Mutating a minibinder against a TrkA C-terminal domain

The target was a TrkA C-terminal domain-containing protein from Pseudoalteromonas.

Target sequence: MTLHIFDIEIVEYTLSDVSRVSGRSLSHAALPESVVVAMFTRGPSIIPPRGSTKLKPNDHLFVVLKPDNRPFVDLVFTATDKTNHQDSHLAHNELKVKGVTLVGDIFYSYHMQIDAPEEISLEEVINQKLSGEVSKGDIVVIGNVQIRVITMVHTRIVTIGLKYLNNPEKRLLKP

Starting minibinder: SLSDEEFEKFEEIAKENSEEALKRNLDEEEAFEFAMRFVEENGMDDFEDVATYLALFLFLFRRNQ

Predicted complex (target, then binder):
């Protein structure tokens, strides 16, 4: 029996001048949990990625992910200011991110609006809404976004799930 | 996240294994399976380690094909 410890894909992205992520650091990309930017090249150089690494046009990224995350990662690395299809995958699927992810970074990468200060983490949002009494599986609803606690270590919220509660397309049909 | 030392270690391993795959005249699919076999045989079970090694292997294999 062959054990497949990882069900993974290697996906390559070349960043364009108009890519929304160009000029941002990896720590602000709001990548899904378990997605790894394994390396990238900049001209002839192989560059080890760091959270503080700022991405630039023409960077060639090697990203390792499970297939379920591919549509989210495509949004992070290929979306431009002209991208207007961000809701189709998010309308039906939960995005899983680290608890330290900032509210503003979620909006920047996925156009998902959470009514909270952009500079605070999703963990902080949950702690404020639940007055610091947080357990695995707890849910906070802000507007049409459900924020779910997936994993914790002690009092820290490590992984958070985000999804829309209502189909955004139905909101465009108001009388 | 990998330290500089860890990344350099995987780069060296990936270089050695990509050179062996080229020496064996493997195509890209065969080379990837060769790289995955190394992962299994060496008990590499950390996702970031495996991801880094495989990406470096694939890049170096393609560049030297």
């Amino acid at each position: 029996m062959t054990l497949h410890i990882f069900d993974i894909e290697i996906v390559e992205y070349t960043l364009s001048d108009v890519s929304r992520v160009s000029g941002r650091s990896l720590s602000h990309a709001a990548l899904p949990e378990s997605v790894v930017v394994a390396m990238f090249t900049r001209g002839p150089s192989i560059i080890p990625p760091r959270g503080s690494t700022k991405l630039k046009p023409n960077d060639h990224l090697f990203v390792v992910l499970k297939p379920d995350n591919r549509p989210f990662v495509d949004l992070v690395f290929t979306a431009t200011d002209k991208t207007n299809h961000q809701d189709s995958h998010l309308a039906h699927n939960e995005l899983k991110v680290k608890g330290v992810t900032l509210v503003g970074d979620i909006f920047y990468s996925y156009h998902m609006q959470i009514d909270a200060p952009e500079e605070i983490s999703l963990e902080e949002v949950i702690n404020q809404k639940l007055s610091g009494e947080v357990s695995k599986g707890d849910i906070v609803v802000i507007g049409n976004v459900q924020i779910r606690v997936i994993t914790m270590v002690h009092t820290r919220i490590v992984t958070i799930g985000l999804k829309y509660l209502n189909n955004p397309e139905k909101r465009l049909l108001k009388p | 996240s990998l330290s500089d030392e860890e990344f350099e270690k995987f780069e060296e391993i990936a270089k050695e294994n990509s050179e062996e795959a080229l020496k064996r005249n493997l195509d890209e699919e065969e080379a990837f399976e060769f790289a995955m076999r190394f992962v299994e045989e060496n008990g590499m079970d950390d996702f970031e380690d495996v991801a880094t090694y495989l990406a470096l292997f694939l890049f170096l294999f393609r560049r030297n094909q």

All structures and outcomes described here were computed predictions, not laboratory measurements.

1. The first trial made F7Y+R62Y in the starting design, which served as the current lead. Binder F7, in helix 1, lay against target M39, I46 and P48, while binder R62, in helix 3, formed a salt bridge with target E12. In the variant, predicted recognition of the target was far poorer. No reliable pose emerged, so the effect of adding a hydroxyl at a nonpolar patch could not be separated from that of replacing the arginine.

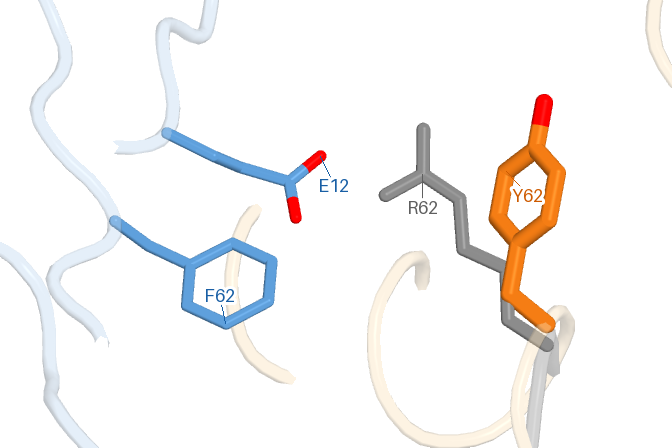
R62Y laid onto the earlier pose, with the old side chain gray, the new one orange, and target E12 and F62 blue. Dashes in these pictures mark polar contacts in a single prediction; the description keeps to bonds found in a majority of the models.

2. E48F+L56W altered helix 3, where binder E48 grazed target V36 and binder L56 rested on target M39. Relative to the current lead, the pair seemed to strongly disfavor complex formation in the model. F48 packed against target V36, W56 reached target M39 and I46, and binder F7 gained target P49, but binder A55 lost target M39. The larger rings may have kept the helix from seating closely.

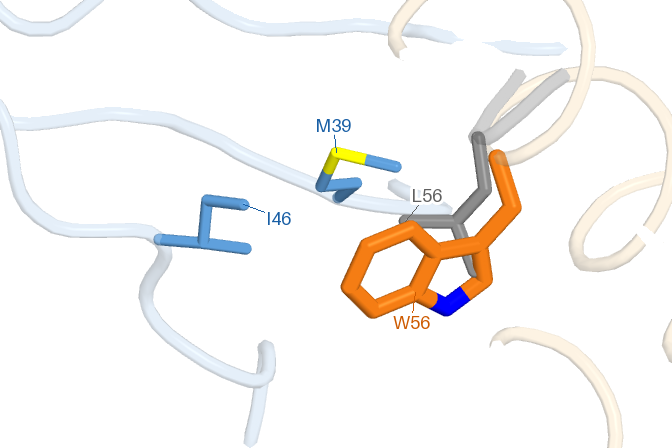
L56W beside target M39 and I46.

3. S3W+F47M replaced a loop serine that brushed target R50 and a helix 3 phenylalanine that contacted target I8, V36 and V64. In the model, the mutations appeared to leave the binder worse at binding. W3 lay against target R50, which lost its hydrogen bond with the backbone of binder L2, and M47 kept only target I8. These losses probably outweighed new packing by binder E48 and L54 on target V36 and I10, respectively.

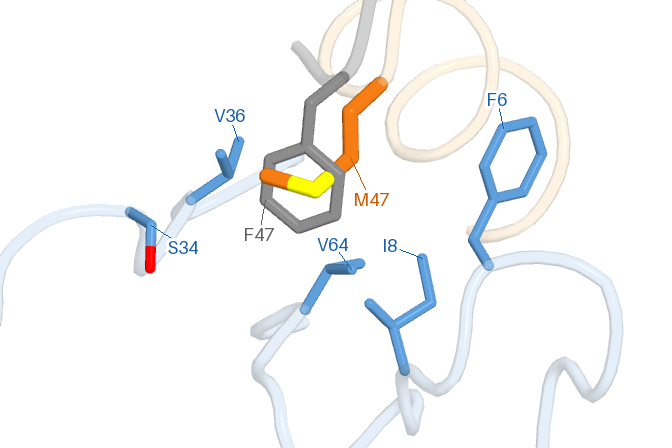
F47M among target F6, I8, S34, V36 and V64.

4. E48D+L58F shortened the acid near target V36 and put a ring in place of the helix 3 leucine that leaned on target I10. Adding these mutations was expected to make binding weaker than in the current lead. D48 remained peripheral, F58 only skimmed target I10, and binder F32, in helix 2, lost its contact with that residue. A rigid ring at position 58 may have disturbed the packing around this isoleucine.

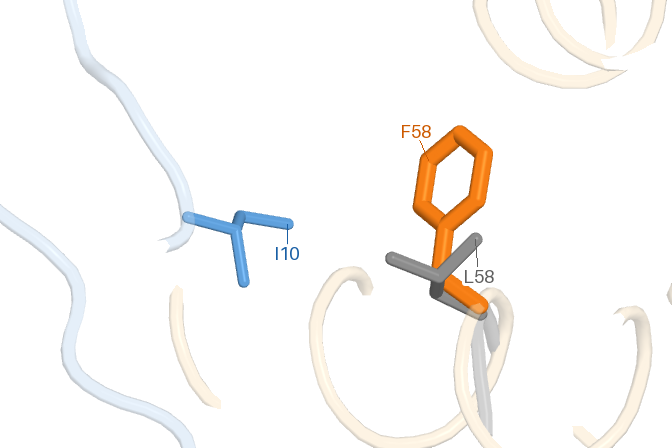
L58F next to target I10.

5. D46L+R63E changed a binder loop aspartate with no lasting target contact and a helix 3 arginine that just reached target P44. Set against the current lead, the variant was predicted to bind more weakly. L46 made only glancing contact with target F6, and E63 had no steady partner. These small contact changes did not explain the result.

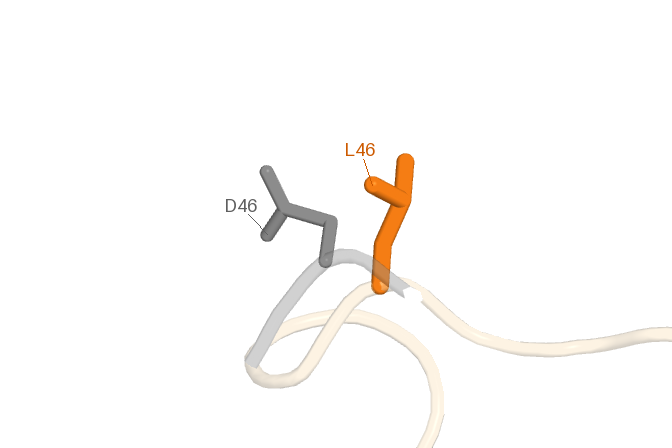
D46L, with no target residue close enough to be drawn.

6. A51L+L58F enlarged two helix 3 residues: A51, which sat against target V36 and V64, and L58, which met target I10. Modelled recognition of the target was much poorer than in the current lead. The variant could not be placed with confidence. L58F had also appeared in the milder setback of trial 4, which suggested, without proving, that leucine was too large for the space over the two valines.

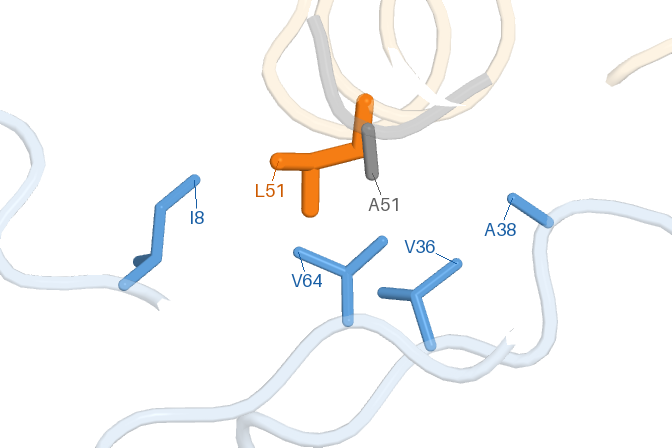
A51L with target I8, V36, A38 and V64.

7. E11A+L54R changed two lightly engaged binder residues, E11 in helix 1 near target I46 and L54 in helix 3 near target I8 and I10. Compared with the current lead, the pair was predicted to disfavor complex formation. R54 packed against target I10 and binder F7 gained target P49, but binder F32 lost target I10. Arginine may have displaced that ring while bringing a charge onto a nonpolar surface.

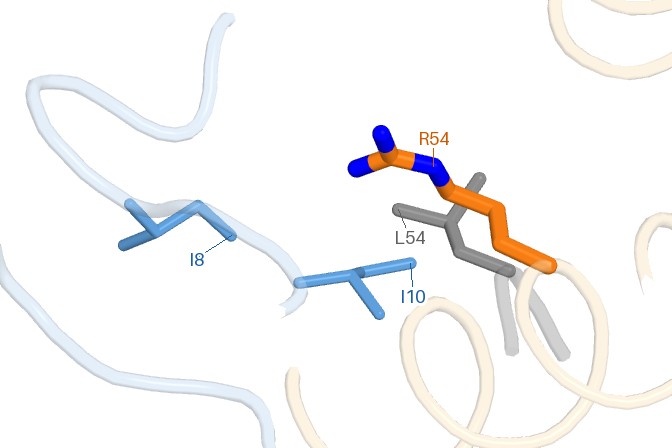
L54R beside target I8 and I10.

8. E48A+A55E removed the acid bordering target V36 and introduced one at binder A55, which nestled against target M39 and F62. In the model, this left the binder far worse at binding than the current lead. No dependable pose was found. A plausible cause was glutamate at position 55, where it would need extra room and would have to shed water without a compensating charge.

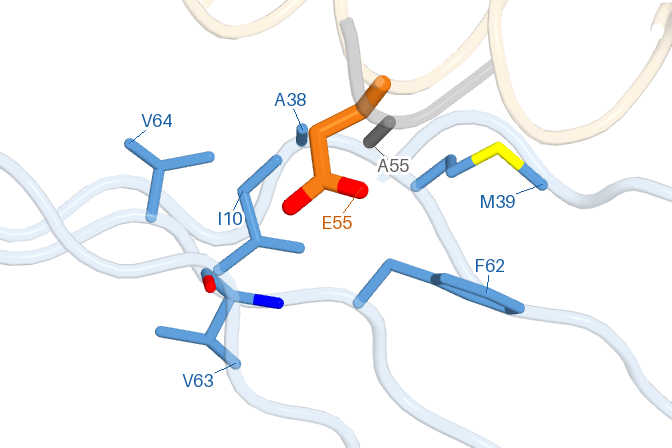
A55E with target residues including A38, M39, F62 and V64.

9. F7M+E11K altered helix 1, where F7 covered target M39, I46 and P48 and E11 grazed target I46. The mutations were expected to make binding much weaker than in the current lead. K11 lay along target I46, but M7 retained only target P48. A slender methionine apparently could not span the patch as the broad ring had, although the charge reversal may also have contributed.

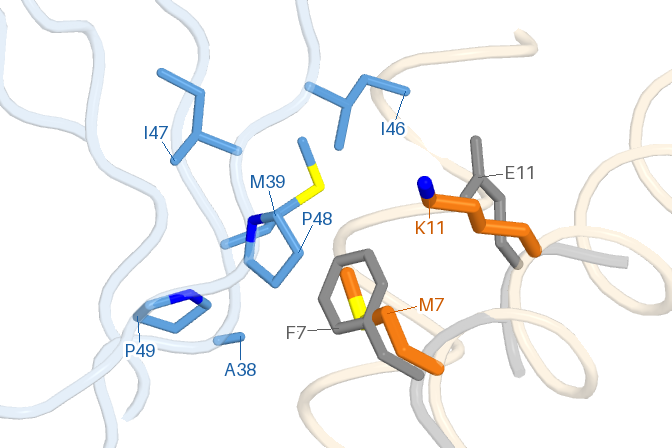
F7M+E11K with target residues including M39, I46 and P48.

10. L2V+M36K changed binder L2, a loop residue whose backbone hydrogen-bonded to target R50, and binder M36, a helix 2 residue without a steady target contact. Of the variant and the current lead, the variant was predicted to bind more tightly, and both mutations were carried forward. V2 kept the backbone bond, and K36 now packed against target I5. Lysine's methylene groups can cover a nonpolar residue while its amine stays in water, a possible source of the gain, though neither mutation was tested alone.

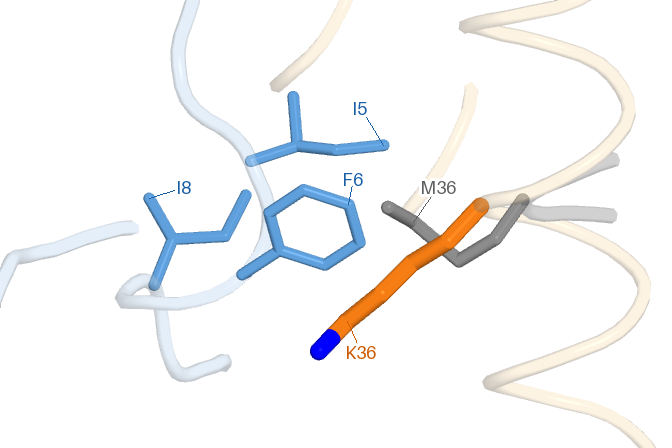
M36K near target I5, F6 and I8.

11. F7P+E40Y was made in the new lead, where binder F7 contacted target M39, I46 and P48 and binder E40, in helix 2, rested on target I5. In this variant, predicted recognition of the target was far poorer. The model gave no trustworthy pose. Proline lacks both an aromatic ring and the backbone amide hydrogen used in a helix, making it a likely cause, but E40Y could not be excluded.

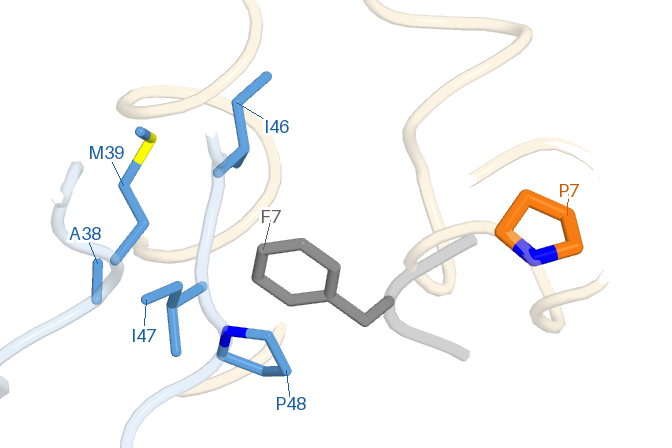
F7P laid onto the earlier pose, with target A38, M39, I46, I47 and P48.

12. A51K+L56M replaced the binder alanine facing target V36 and V64 and the leucine touching target M39. Relative to the current lead, the pair seemed to strongly disfavor the modelled complex. The binder's placement became uncertain. As in trial 6, a larger residue at position 51 probably crowded the target's strands, this time with the added cost of burying a charge.

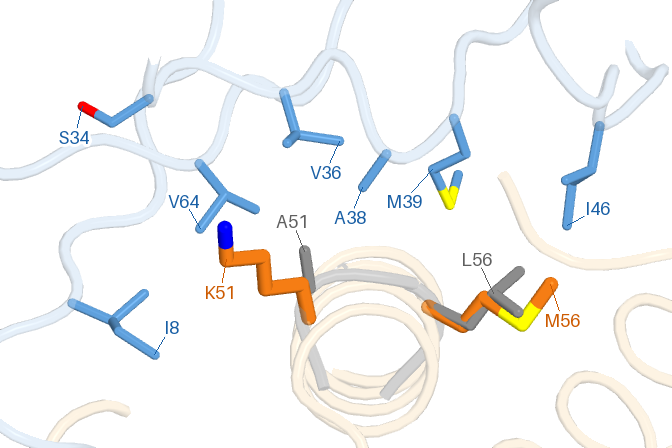
A51K+L56M with target residues including V36, M39 and V64.

13. E48W+R62I put hydrophobic side chains at binder E48, on the fringe of target V36, and binder R62, the salt-bridge partner of target E12. In the model, the binder appeared much worse at binding than the current lead. There was no reliable pose to interpret. The result echoed trial 2, which also placed a ring at position 48, but isoleucine at position 62 could have contributed.

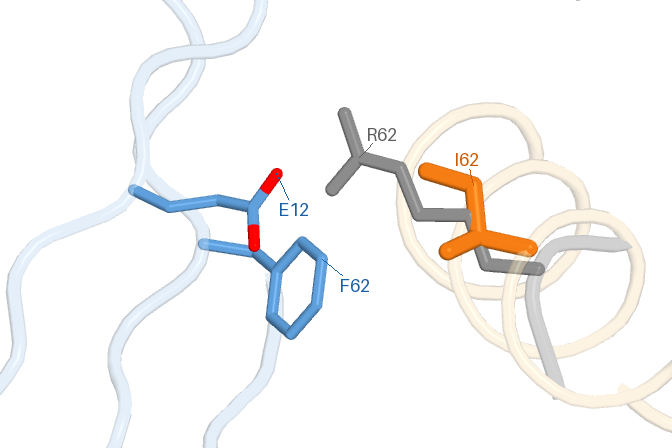
R62I laid onto the earlier pose, beside target E12 and F62.

14. F7M+V50M exchanged the binder ring lying on target M39, I46 and P48, along with a helix 3 valine that contacted target L3 in the current lead. Adding the pair was predicted to weaken binding greatly. M50 reached target I8 as well as L3, but M7 again held only target P48. The same loss with a different partner mutation strengthened the inference that the ring mattered.

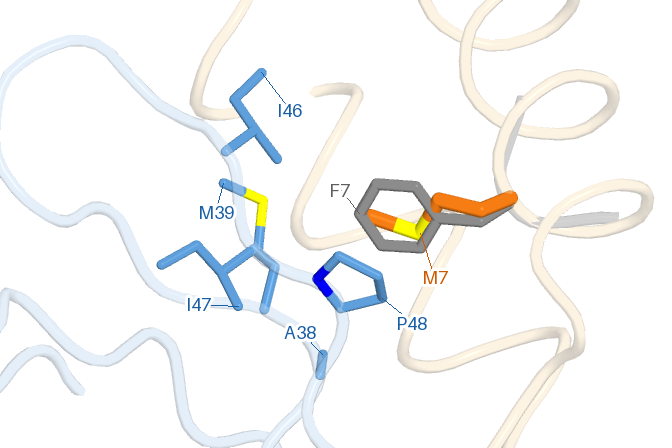
F7M with target A38, M39, I46, I47 and P48.

15. A55Y+L56G changed neighbors in helix 3, both of which touched target M39, with A55 also meeting target F62. Against the current lead, the variant was computed to bind far more weakly. No well-defined pose was obtained. Tyrosine may have been too bulky for the alanine's site, while glycine removed a packing side chain and could have loosened the helix.

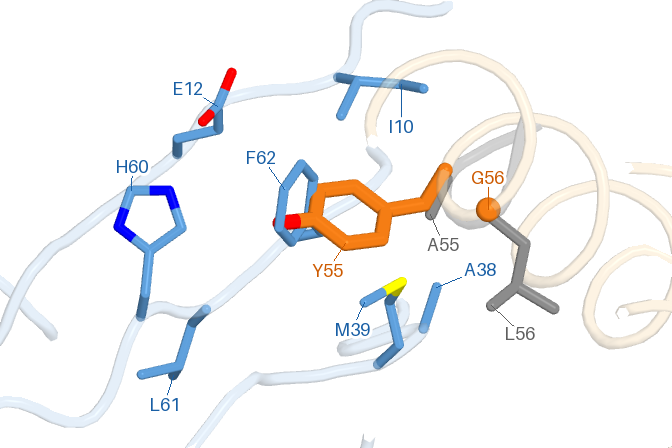
A55Y+L56G laid onto the earlier pose, with target residues including I10, M39 and F62.

16. T52V+L58M altered helix 3 at T52, which skimmed target A38, and L58, which lay against target I10. Predicted recognition of the target improved over the current lead, and the variant took its place. V52 packed against target A38 and M58 kept target I10. Binder K36 gained a hydrogen bond to the backbone of target F6, while binder A55 lost target F62. Swapping threonine's hydroxyl for a methyl probably suited the nonpolar strand, and flexible methionine may have fitted where phenylalanine had not, but their contributions were not separated.

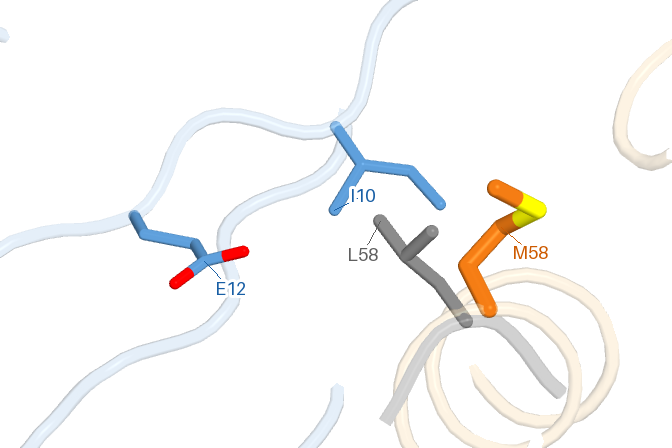
L58M beside target I10 and E12.

17. E11Q+R62N substituted neutral amides for binder E11, which brushed target I46, and binder R62, which paired with target E12. Relative to the current lead, the mutations seemed to favor complex formation in the model, and both were kept. Q11 still only grazed target I46, and N62 had no steady contact. Binder F7 gained target I47, while binder F47 lost target V64. The salt bridge was evidently dispensable here, but the contacts did not clearly explain the gain.

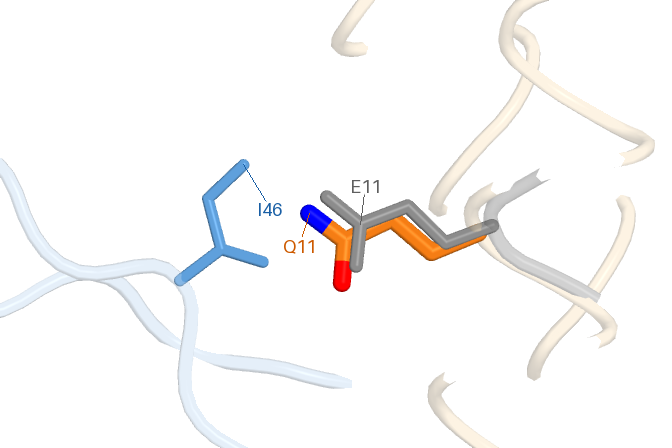
E11Q near target I46.

The best design carried L2V+E11Q+M36K+T52V+L58M+R62N. Its interface was modelled with confidence, and its predicted binding was far better than that of the starting design.

Final sequence: SVSDEEFEKFQEIAKENSEEALKRNLDEEEAFEFAKRFVEENGMDDFEDVAVYLALFMFLFNRNQ

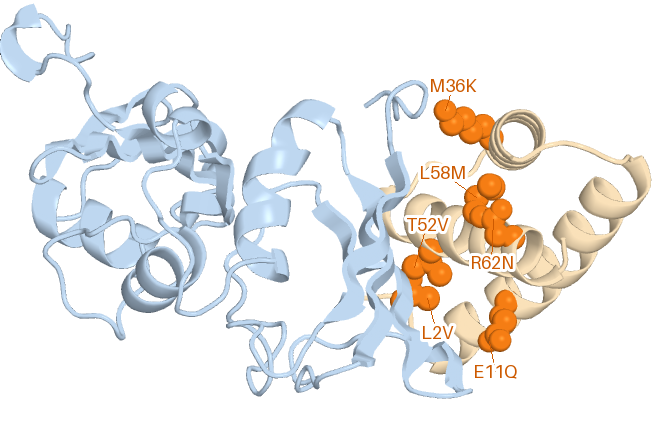
The final complex, with the target pale blue, the binder pale orange, and side chains that differ from the start as orange spheres.

Overall, the predictions favored a closely fitted, mostly nonpolar face built around helix 3. Aromatic residues supplied the broad contacts: binder F7 on target M39, I46, I47 and P48, binder F47 on target L3, I8, S34 and V36, and binder F59, which was never varied, on target M39, T41, I46 and F62. Against the target's strands, the favored design kept alanine at binder positions 51 and 55, with valine at 52 on target A38 and leucine at 56 on target M39. Binder M58 and F32 shared target I10.

At the edges, binder K36 and V39 covered target I5, with the lysine also bonding to the backbone of target F6, while binder D4 and the backbone of V2 held target R50. Neutral amides were accepted together at binder positions 11 and 62. Because mutations came in pairs, the cautions remained inferences: the predictions argued against removing the rings at binder positions 7 and 47, putting large or charged residues at 51 and 55, placing arginine at 54, and adding aromatic bulk at 48, 56 or 58.